Substitutions in a minibinder against a Chromatiales flavin reductase family protein

The binder covered a surface of this flavin reductase family protein made up of a helix near the N terminus, several strands and the loops around them. Nonpolar side chains lay there among polar and charged ones. Nothing was tested at the bench, and all structures and effects on binding came from computation.

Target sequence: MIPDPTAMRQALGCFATGVTVVTARDASQQPVAMTVSSFTGVSLEPPLVLWCAQRGVAPIADFLAAQSFAIHVLHAGQQDLAMHFARDVADKFSGVDWQAGAEDLPLLKGCAACFQCRSERHVDGGDHVVLFGRVVALDHHDVEPLVFHRGQLGGFAG

Starting binder sequence: FDFEKVDEKFHSDLMSEMAYFHLLRLKKKGDYKRIDRIIKRLMKYNGDNAYFLSYLADFEDVLTEESRKKLRELLAAN

This is the structural model for those sequences.
């Protein structure tokens, strides 16, 4: 078996990422969300992005069933928001500043960018699923990003 | 974030990675008692998450016998 899982985890940690929160509606039309560090851009034509979610974790079934989702890029001041949506706690949207967008998508206010997506397809990724989104609307703002590296959240010091 | 006070399941790989690198930093300092306390608590709330439990297996060599046995039981059950 190559490579060693320990080496894989440590090598992956060397790759700094931004931090996103993905939102959607569940089957009962309640807002759902989870924090994701696997977001990446894929294509400009067509306009595609992707993110990955672990199989068997509670919110993944809602995202797999959803026809649309929104991906929010967090800025450096939003560490608490990142932690908030990374945990399985009740009533996640109480006290969060959000509004309904197109197709009633839950949109978090004040993020560095937002990608409103139609679900494009799912691809098997082993212990994860890769979720592609086709971007149908977006916004962005000139703010410093929240950065995640080796288990730590911080700012960009460019 | 205080991993000694965790009382919920993790949704995100971000939390799994935060816990992992925090434990690595404690292992480098030789703080094995704190590692054991944290892993006991993480197993309590995330014992059905095979992916996350595999991260914790890297610390078996510094766990108490009780914690090591429990972790192995959880890994075998998933």
């Amino acid at each position: 078996m190559i490579p060693d899982p320990t080496a894989m985890r440590q090598a992956l940690g060397c790759f700094a990422t931004g931090v996103t929160v993905v939102t959607a509606r569940d089957a009962s039309q309640q807002p759902v969300a989870m924090t994701v560090s696997s977001f990446t851009g894929v294509s400009l034509e067509p306009p595609l992005v992707l993110w990955c979610a672990q199989r068997g974790v509670a919110p993944i079934a809602d995202f797999l069933a959803a026809q649309s989702f929104a991906i929010h890029v967090l800025h450096a001041g939003q560490q608490d928001l990142a932690m908030h949506f990374a945990r399985d706690v009740a009533d996640k949207f109480s006290g969060v500043d959000w509004q309904a967008g197109a197709e009633d998508l839950p949109l978090l206010k004040g993020c560095a960018a937002c990608f409103q997506c139609r679900s494009e397809r799912h691809v098997d990724g082993g212990d994860h699923v890769v979720l592609f989104g086709r971007v149908v609307a977006l916004d962005h703002h000139d703010v410093e990003p929240l950065v995640f590296h080796r288990g730590q959240l911080g700012g960009f010091a460019g | 974030f205080d991993f000694e006070k965790v009382d919920e399941k993790f949704h995100s790989d971000l939390m799994s990675e935060m816990a992992y690198f925090h434990l690595l930093r404690l292992k480098k300092k030789g703080d094995y008692k704190r590692i054991d306390r944290i892993i006991k608590r993480l197993m309590k709330y995330n014992g059905d998450n095979a992916y996350f439990l595999s991260y914790l297996a890297d610390f078996e060599d510094v766990l108490t016998e009780e914690s090591r046995k429990k972790l192995r039981e959880l890994l075998a059950a998933n």

In the 78-residue starting design, the binder's N-terminal loop ran beside target A86, R87 and D88. Its first helix lay across target V19, M83 and F148, and its third helix faced target T6, R9 and H128. Each mutant was built on the running best, initially the starting design, and compared with it. Substitutions always refer to the binder.

L14K, in the first helix, was predicted to be severely damaging. The leucine had rested against target V19 and F148. The lysine kept the F148 contact and hydrogen-bonded to target S37, but no longer reached V19. That bond probably could not repay the cost of placing a charged amine in a nonpolar site.

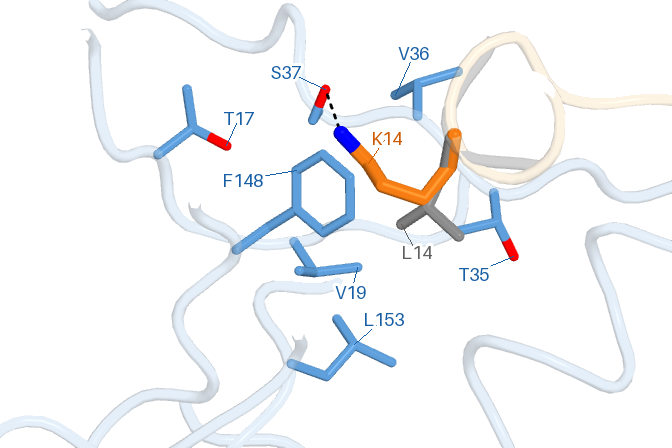
L14K beside target V19, S37 and F148, with the old side chain in gray, the new one in orange and target residues in blue. Each close-up shows one of several predicted models, with close polar atoms joined by dashes; the discussion ignores those that don't recur across predictions.

The pair E17H and N49H was predicted to be tolerated, with little net change. In the first helix, H17 touched target F148 as the glutamate had. In a loop, H49 preserved the asparagine's hydrogen bond to target Q54 and added contact with target V57. Hydrogen bonds shifted elsewhere, but both histidines appeared able to fill the old roles. Neither was retained.

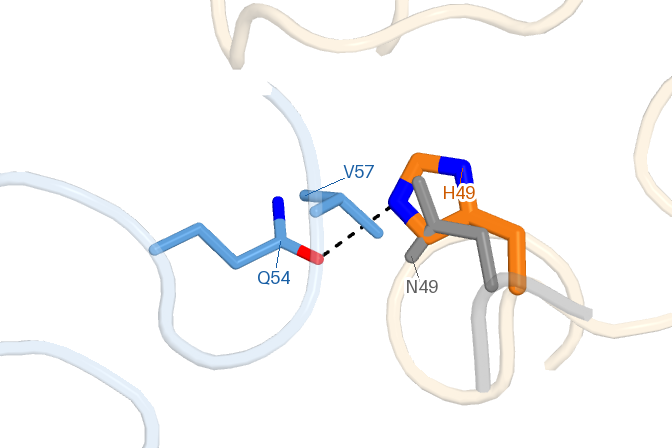
N49H with target Q54 and V57.

R25N made no appreciable difference in silico and was not kept. The arginine, in the first helix, had donated a hydrogen bond to the backbone of target R150 and leaned against target Q152. The shorter asparagine made no persistent contact, which suggested that those interactions contributed little overall.

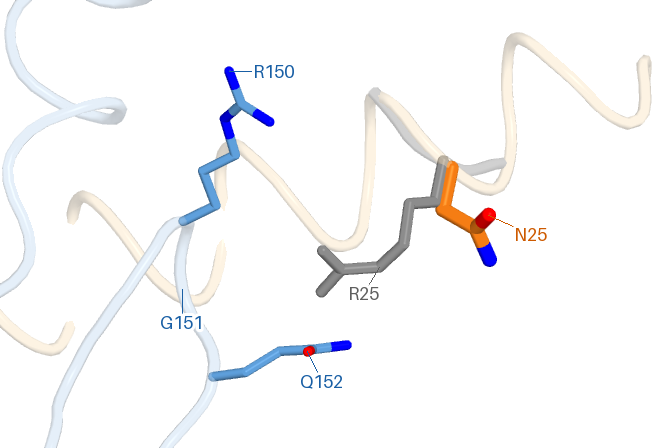
R25N near target R150, G151 and Q152.

M18L was predicted to weaken binding. Both side chains reached from the first helix to target M83, F148 and G151, but farther along that helix, binder Y20, F21 and R25 lost contacts with target R9, G13 and Q152, respectively. A branched leucine may have fitted less well than the flexible methionine and altered how the helix sat.

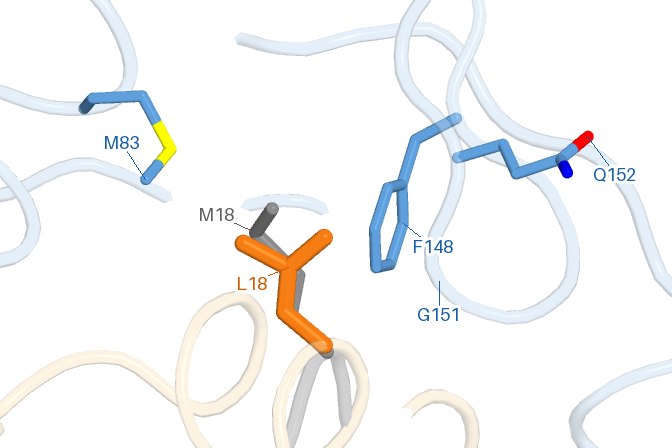
M18L among target M83, F148 and G151.

With E17T, the prediction was essentially unchanged, and the starting design remained the running best. Threonine maintained the contact with target F148. Taken with the earlier histidine, this implied that position 17 needed neither a negative charge nor a long side chain.

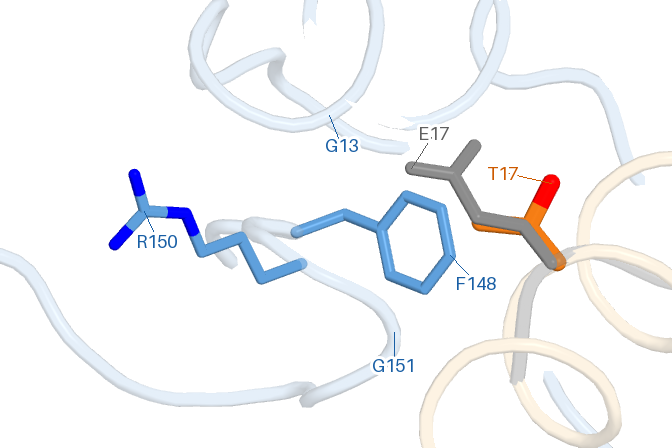
E17T beside target F148 and R150.

The mutant carrying S12D and N49E underperformed in silico. Binder S12, in the loop before the first helix, had touched target T35 and A86 and hydrogen-bonded to the T35 backbone; aspartate kept only the A86 contact. E49 lost the hydrogen bond to target Q54 and merely grazed that residue and V57. Carboxylates normally cannot donate hydrogen bonds, a possible problem at either position, but the two effects were not separated.

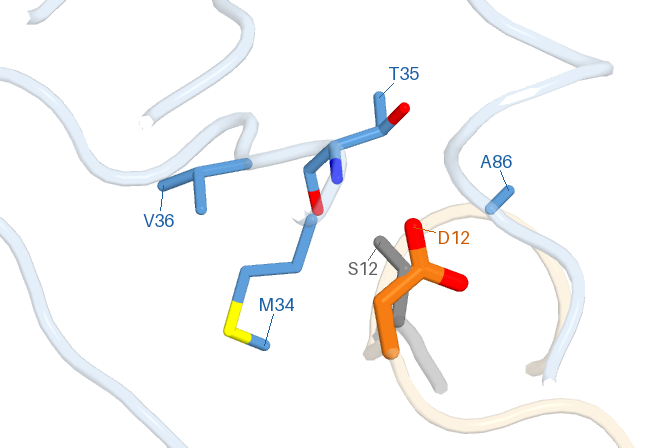
S12D with target M34, T35, V36 and A86.

D58E, in the third helix, was predicted to be neutral and was not adopted. Like aspartate, glutamate lay against target T6, hydrogen-bonded to it and formed a salt bridge with target R9. The site evidently had room for a carboxylate on a longer side chain.

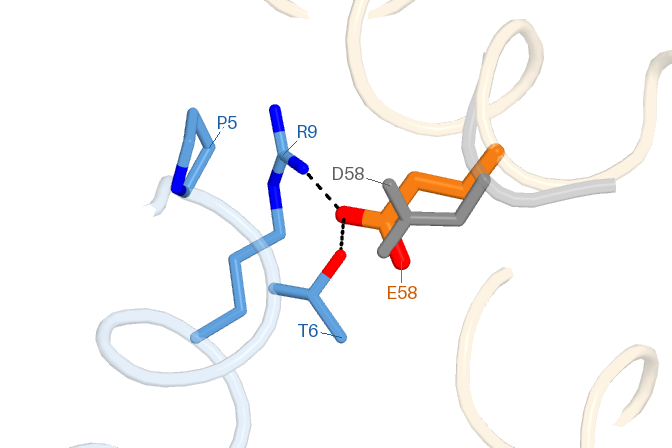
D58E facing target T6 and R9.

Combining H11R with Y20E gave a predicted loss. The loop histidine had touched target V57, P59, R87 and D88 and hydrogen-bonded to target K92. Arginine gave up V57, P59 and K92, while gaining a salt bridge to D88 and a hydrogen bond to the backbone of target A58. In the first helix, E20 added a salt bridge to target R9, which the tyrosine had only touched. New ion pairs were thus no guarantee of improvement, perhaps because charged groups are costly to remove from water.

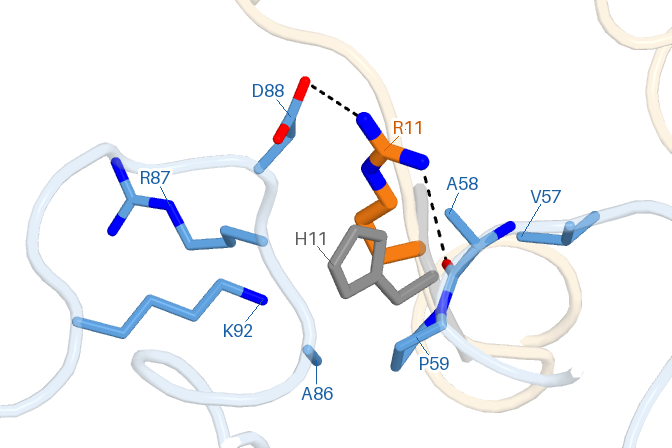
H11R among target V57, A58, P59, D88 and K92.

S12Y together with E17N was predicted to be damaging. The tyrosine reached target M34, P59 and K92 but lost the serine's bond to the T35 backbone, while binder D13 and L14 lost packing against target H128 and V19, respectively. N17 still touched target F148. Since position 17 had accepted other residues, the bulky ring at position 12 was the likelier cause, though it was not tested alone.

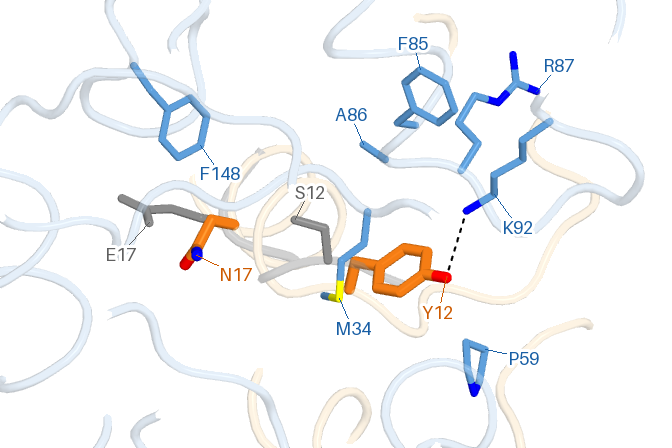
S12Y and E17N with target M34, P59, A86, K92 and F148.

A predicted loss followed from F10L and D13Y. The loop phenylalanine had only brushed target V57 and A86, and leucine made no lasting contact. At the start of the first helix, tyrosine forfeited the aspartate's hydrogen bond to target H128 and made only marginal contacts. Binder K9 and H11 also lost backbone bonds to target D88 and A86, so either substitution may have unsettled the loop.

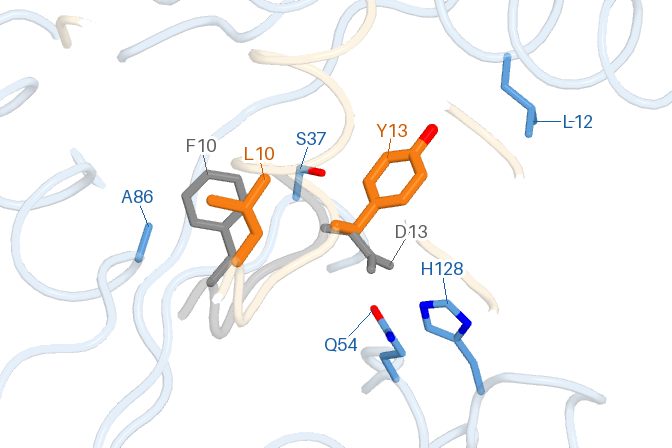
D13Y and F10L near target S37, Q54, A86 and H128.

M18I and Y55R, introduced together, were predicted to weaken binding. Isoleucine still met target M83, F148 and G151, and R55, in the third helix, touched target R9 as the tyrosine had. These contacts did not explain the result. Branching at position 18 may have been unfavorable, as with leucine, or the new arginine may have been repelled by R9.

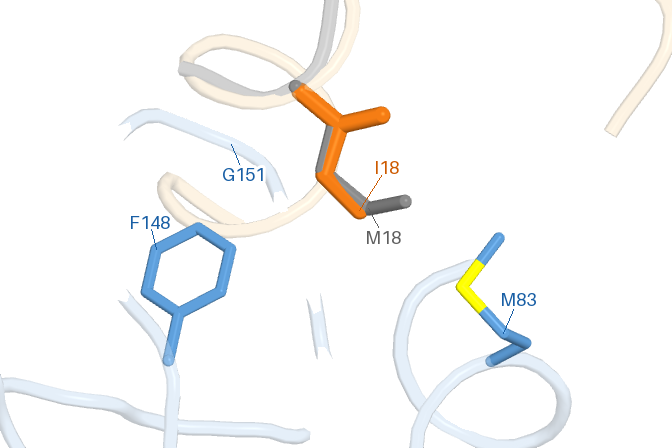
M18I against target M83, F148 and G151.

The mutant with S16M and R25E outperformed the starting design in silico and became the running best. In the first helix, S16 had made no stable contact, whereas methionine reached target Q54; binder D13 also gained a hydrogen bond to Q54. E25 gave up the arginine's contacts with target R150 and Q152, as the tolerated asparagine had. Added packing at position 16 or a more favorable charge near R150 could have accounted for the gain.

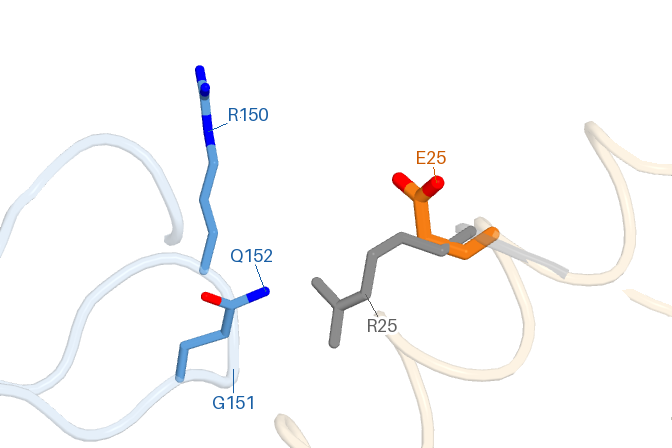
R25E near target R150, G151 and Q152.

F21Y was predicted to be advantageous and was carried forward with M16 and E25. The ring, in the first helix, stayed against target R150 and G151 but no longer touched target G13, and binder Y20 lost its contact with target R9. No hydrogen bond from the new hydroxyl to the target was seen, so the contacts left this gain unexplained.

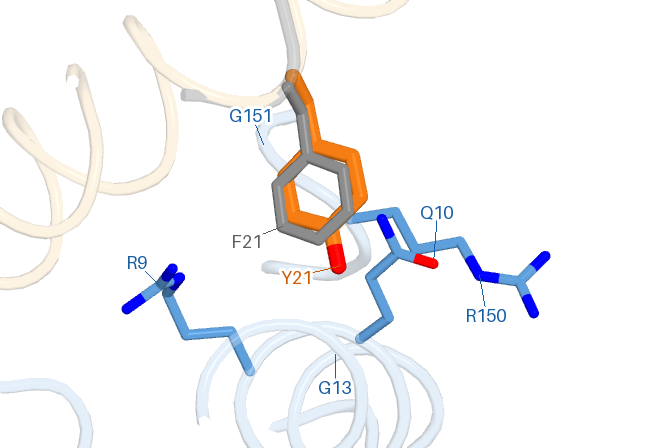
F21Y with target G13, R150 and G151.

S12T with M15D produced a large predicted loss. Threonine touched target M34 and A86 but, despite its hydroxyl, lost the serine's hydrogen bonds to the T35 and A86 backbones. In the first helix, M15 had spanned target M83, A86 and R87, whereas aspartate reached only A86. A short, charged side chain was probably a poor replacement for that nonpolar bulk, although the extra methyl group at position 12 may have shared the blame.

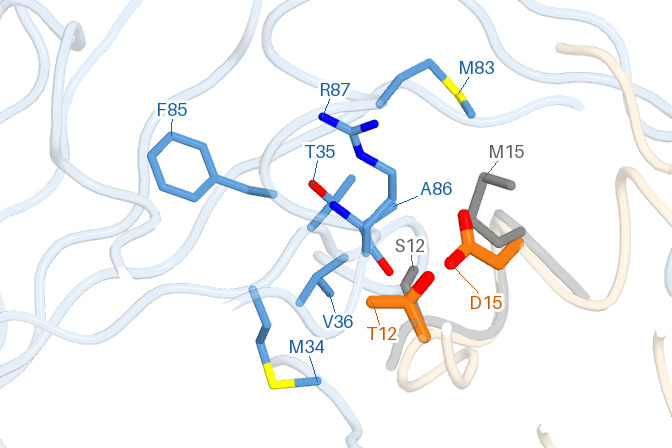
S12T and M15D with target M34, T35, M83, A86 and R87.

E8T and H11E, both in the N-terminal loop, were together predicted to strengthen binding, and both entered the running best. T8 lost the glutamate's salt bridge with target R87 and barely met the target. E11 preserved the histidine's contacts with target P59 and D88 and its backbone bond to A86, adding contact with R87 and a salt bridge with target K92. Pairing with K92 may have outweighed the nearby like charge of D88, consistent with the poorer H11R mutant, but neither substitution was isolated.

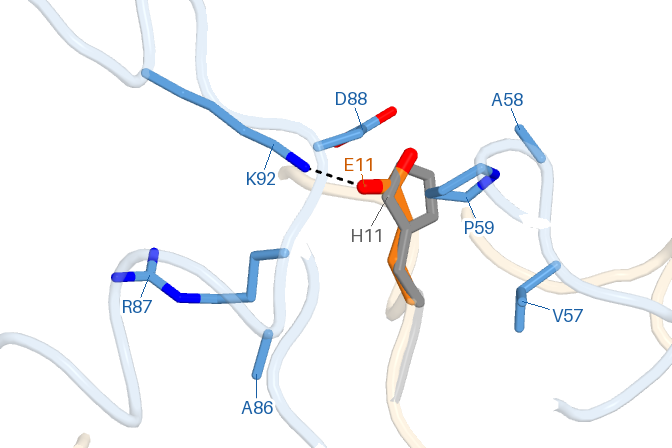
H11E among target P59, R87, D88 and K92.

D13I underperformed the running best in silico. The aspartate had hydrogen-bonded to target Q54 and H128, whereas isoleucine could only rest against H128. Binder M16 also lost its contact with Q54. In agreement with the D13Y mutant, this suggested that the position needed a compact hydrogen-bonding group more than nonpolar bulk.

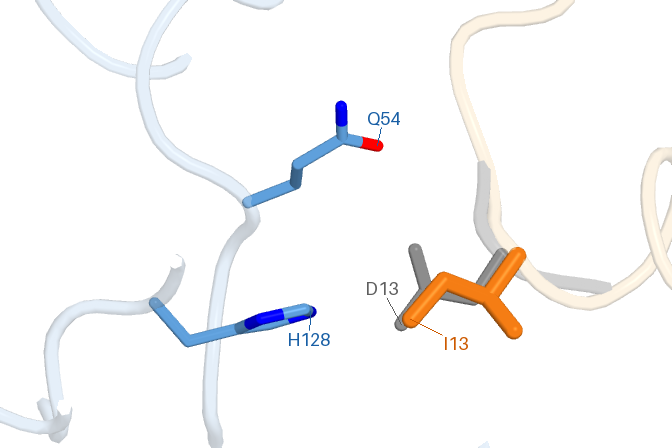
D13I beside target Q54 and H128.

For Y21R with N49L, the outcome was a predicted loss. Arginine hydrogen-bonded to target Q152 and the R150 backbone but lost the ring's packing against R150. Leucine could not reproduce the asparagine's hydrogen bonds to target Q54 and the G56 backbone. Losing either the aromatic ring or the polar amide could have been responsible.

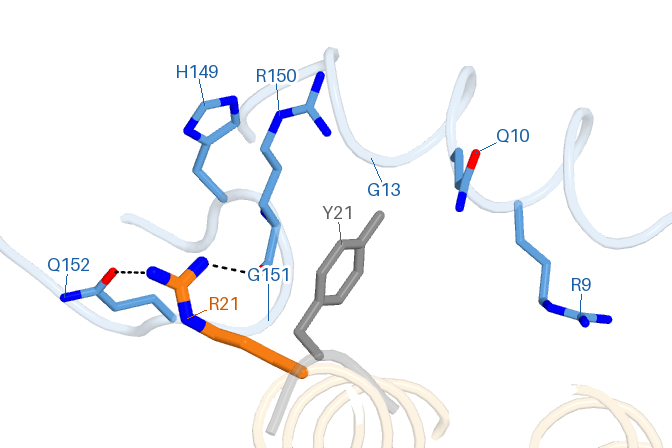
Y21R with target R150, G151 and Q152.

The best design overall carried E8T, H11E, S16M, F21Y and R25E. It outperformed the starting design by a wide margin in silico, and its interface was predicted with confidence.

Final binder sequence: FDFEKVDTKFESDLMMEMAYYHLLELKKKGDYKRIDRIIKRLMKYNGDNAYFLSYLADFEDVLTEESRKKLRELLAAN

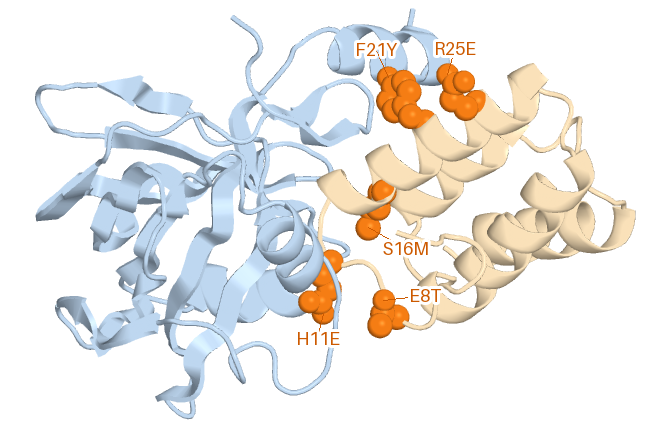
The whole final complex, with the target in pale blue, the binder in pale orange and side chains that differ from the start as orange spheres.

Overall, the predictions favored a nonpolar core on the binder's first helix: L14 against target V19 and F148, M15 against target M83, A86 and R87, and an unbranched M18 against target M83, F148 and G151. Tyrosine was preferred to phenylalanine at position 21, beside target R150. Around this core, the better designs kept hydrogen-bonding side chains, with a small S12 at the target T35 backbone, D13 between target Q54 and H128, and N49 at Q54, where histidine was also tolerated. Either acidic residue served at position 58, opposite target R9. M16 with E25, and T8 with E11, were supported only as pairs, while position 17 was permissive.

The predictions argued against charge at position 14, leucine at 18 and isoleucine at 13. On the less direct evidence of paired substitutions, they also disfavored enlarging S12, placing aspartate at 15, losing the hydrogen bonds at 49 and introducing arginine at 11, 21 or 55.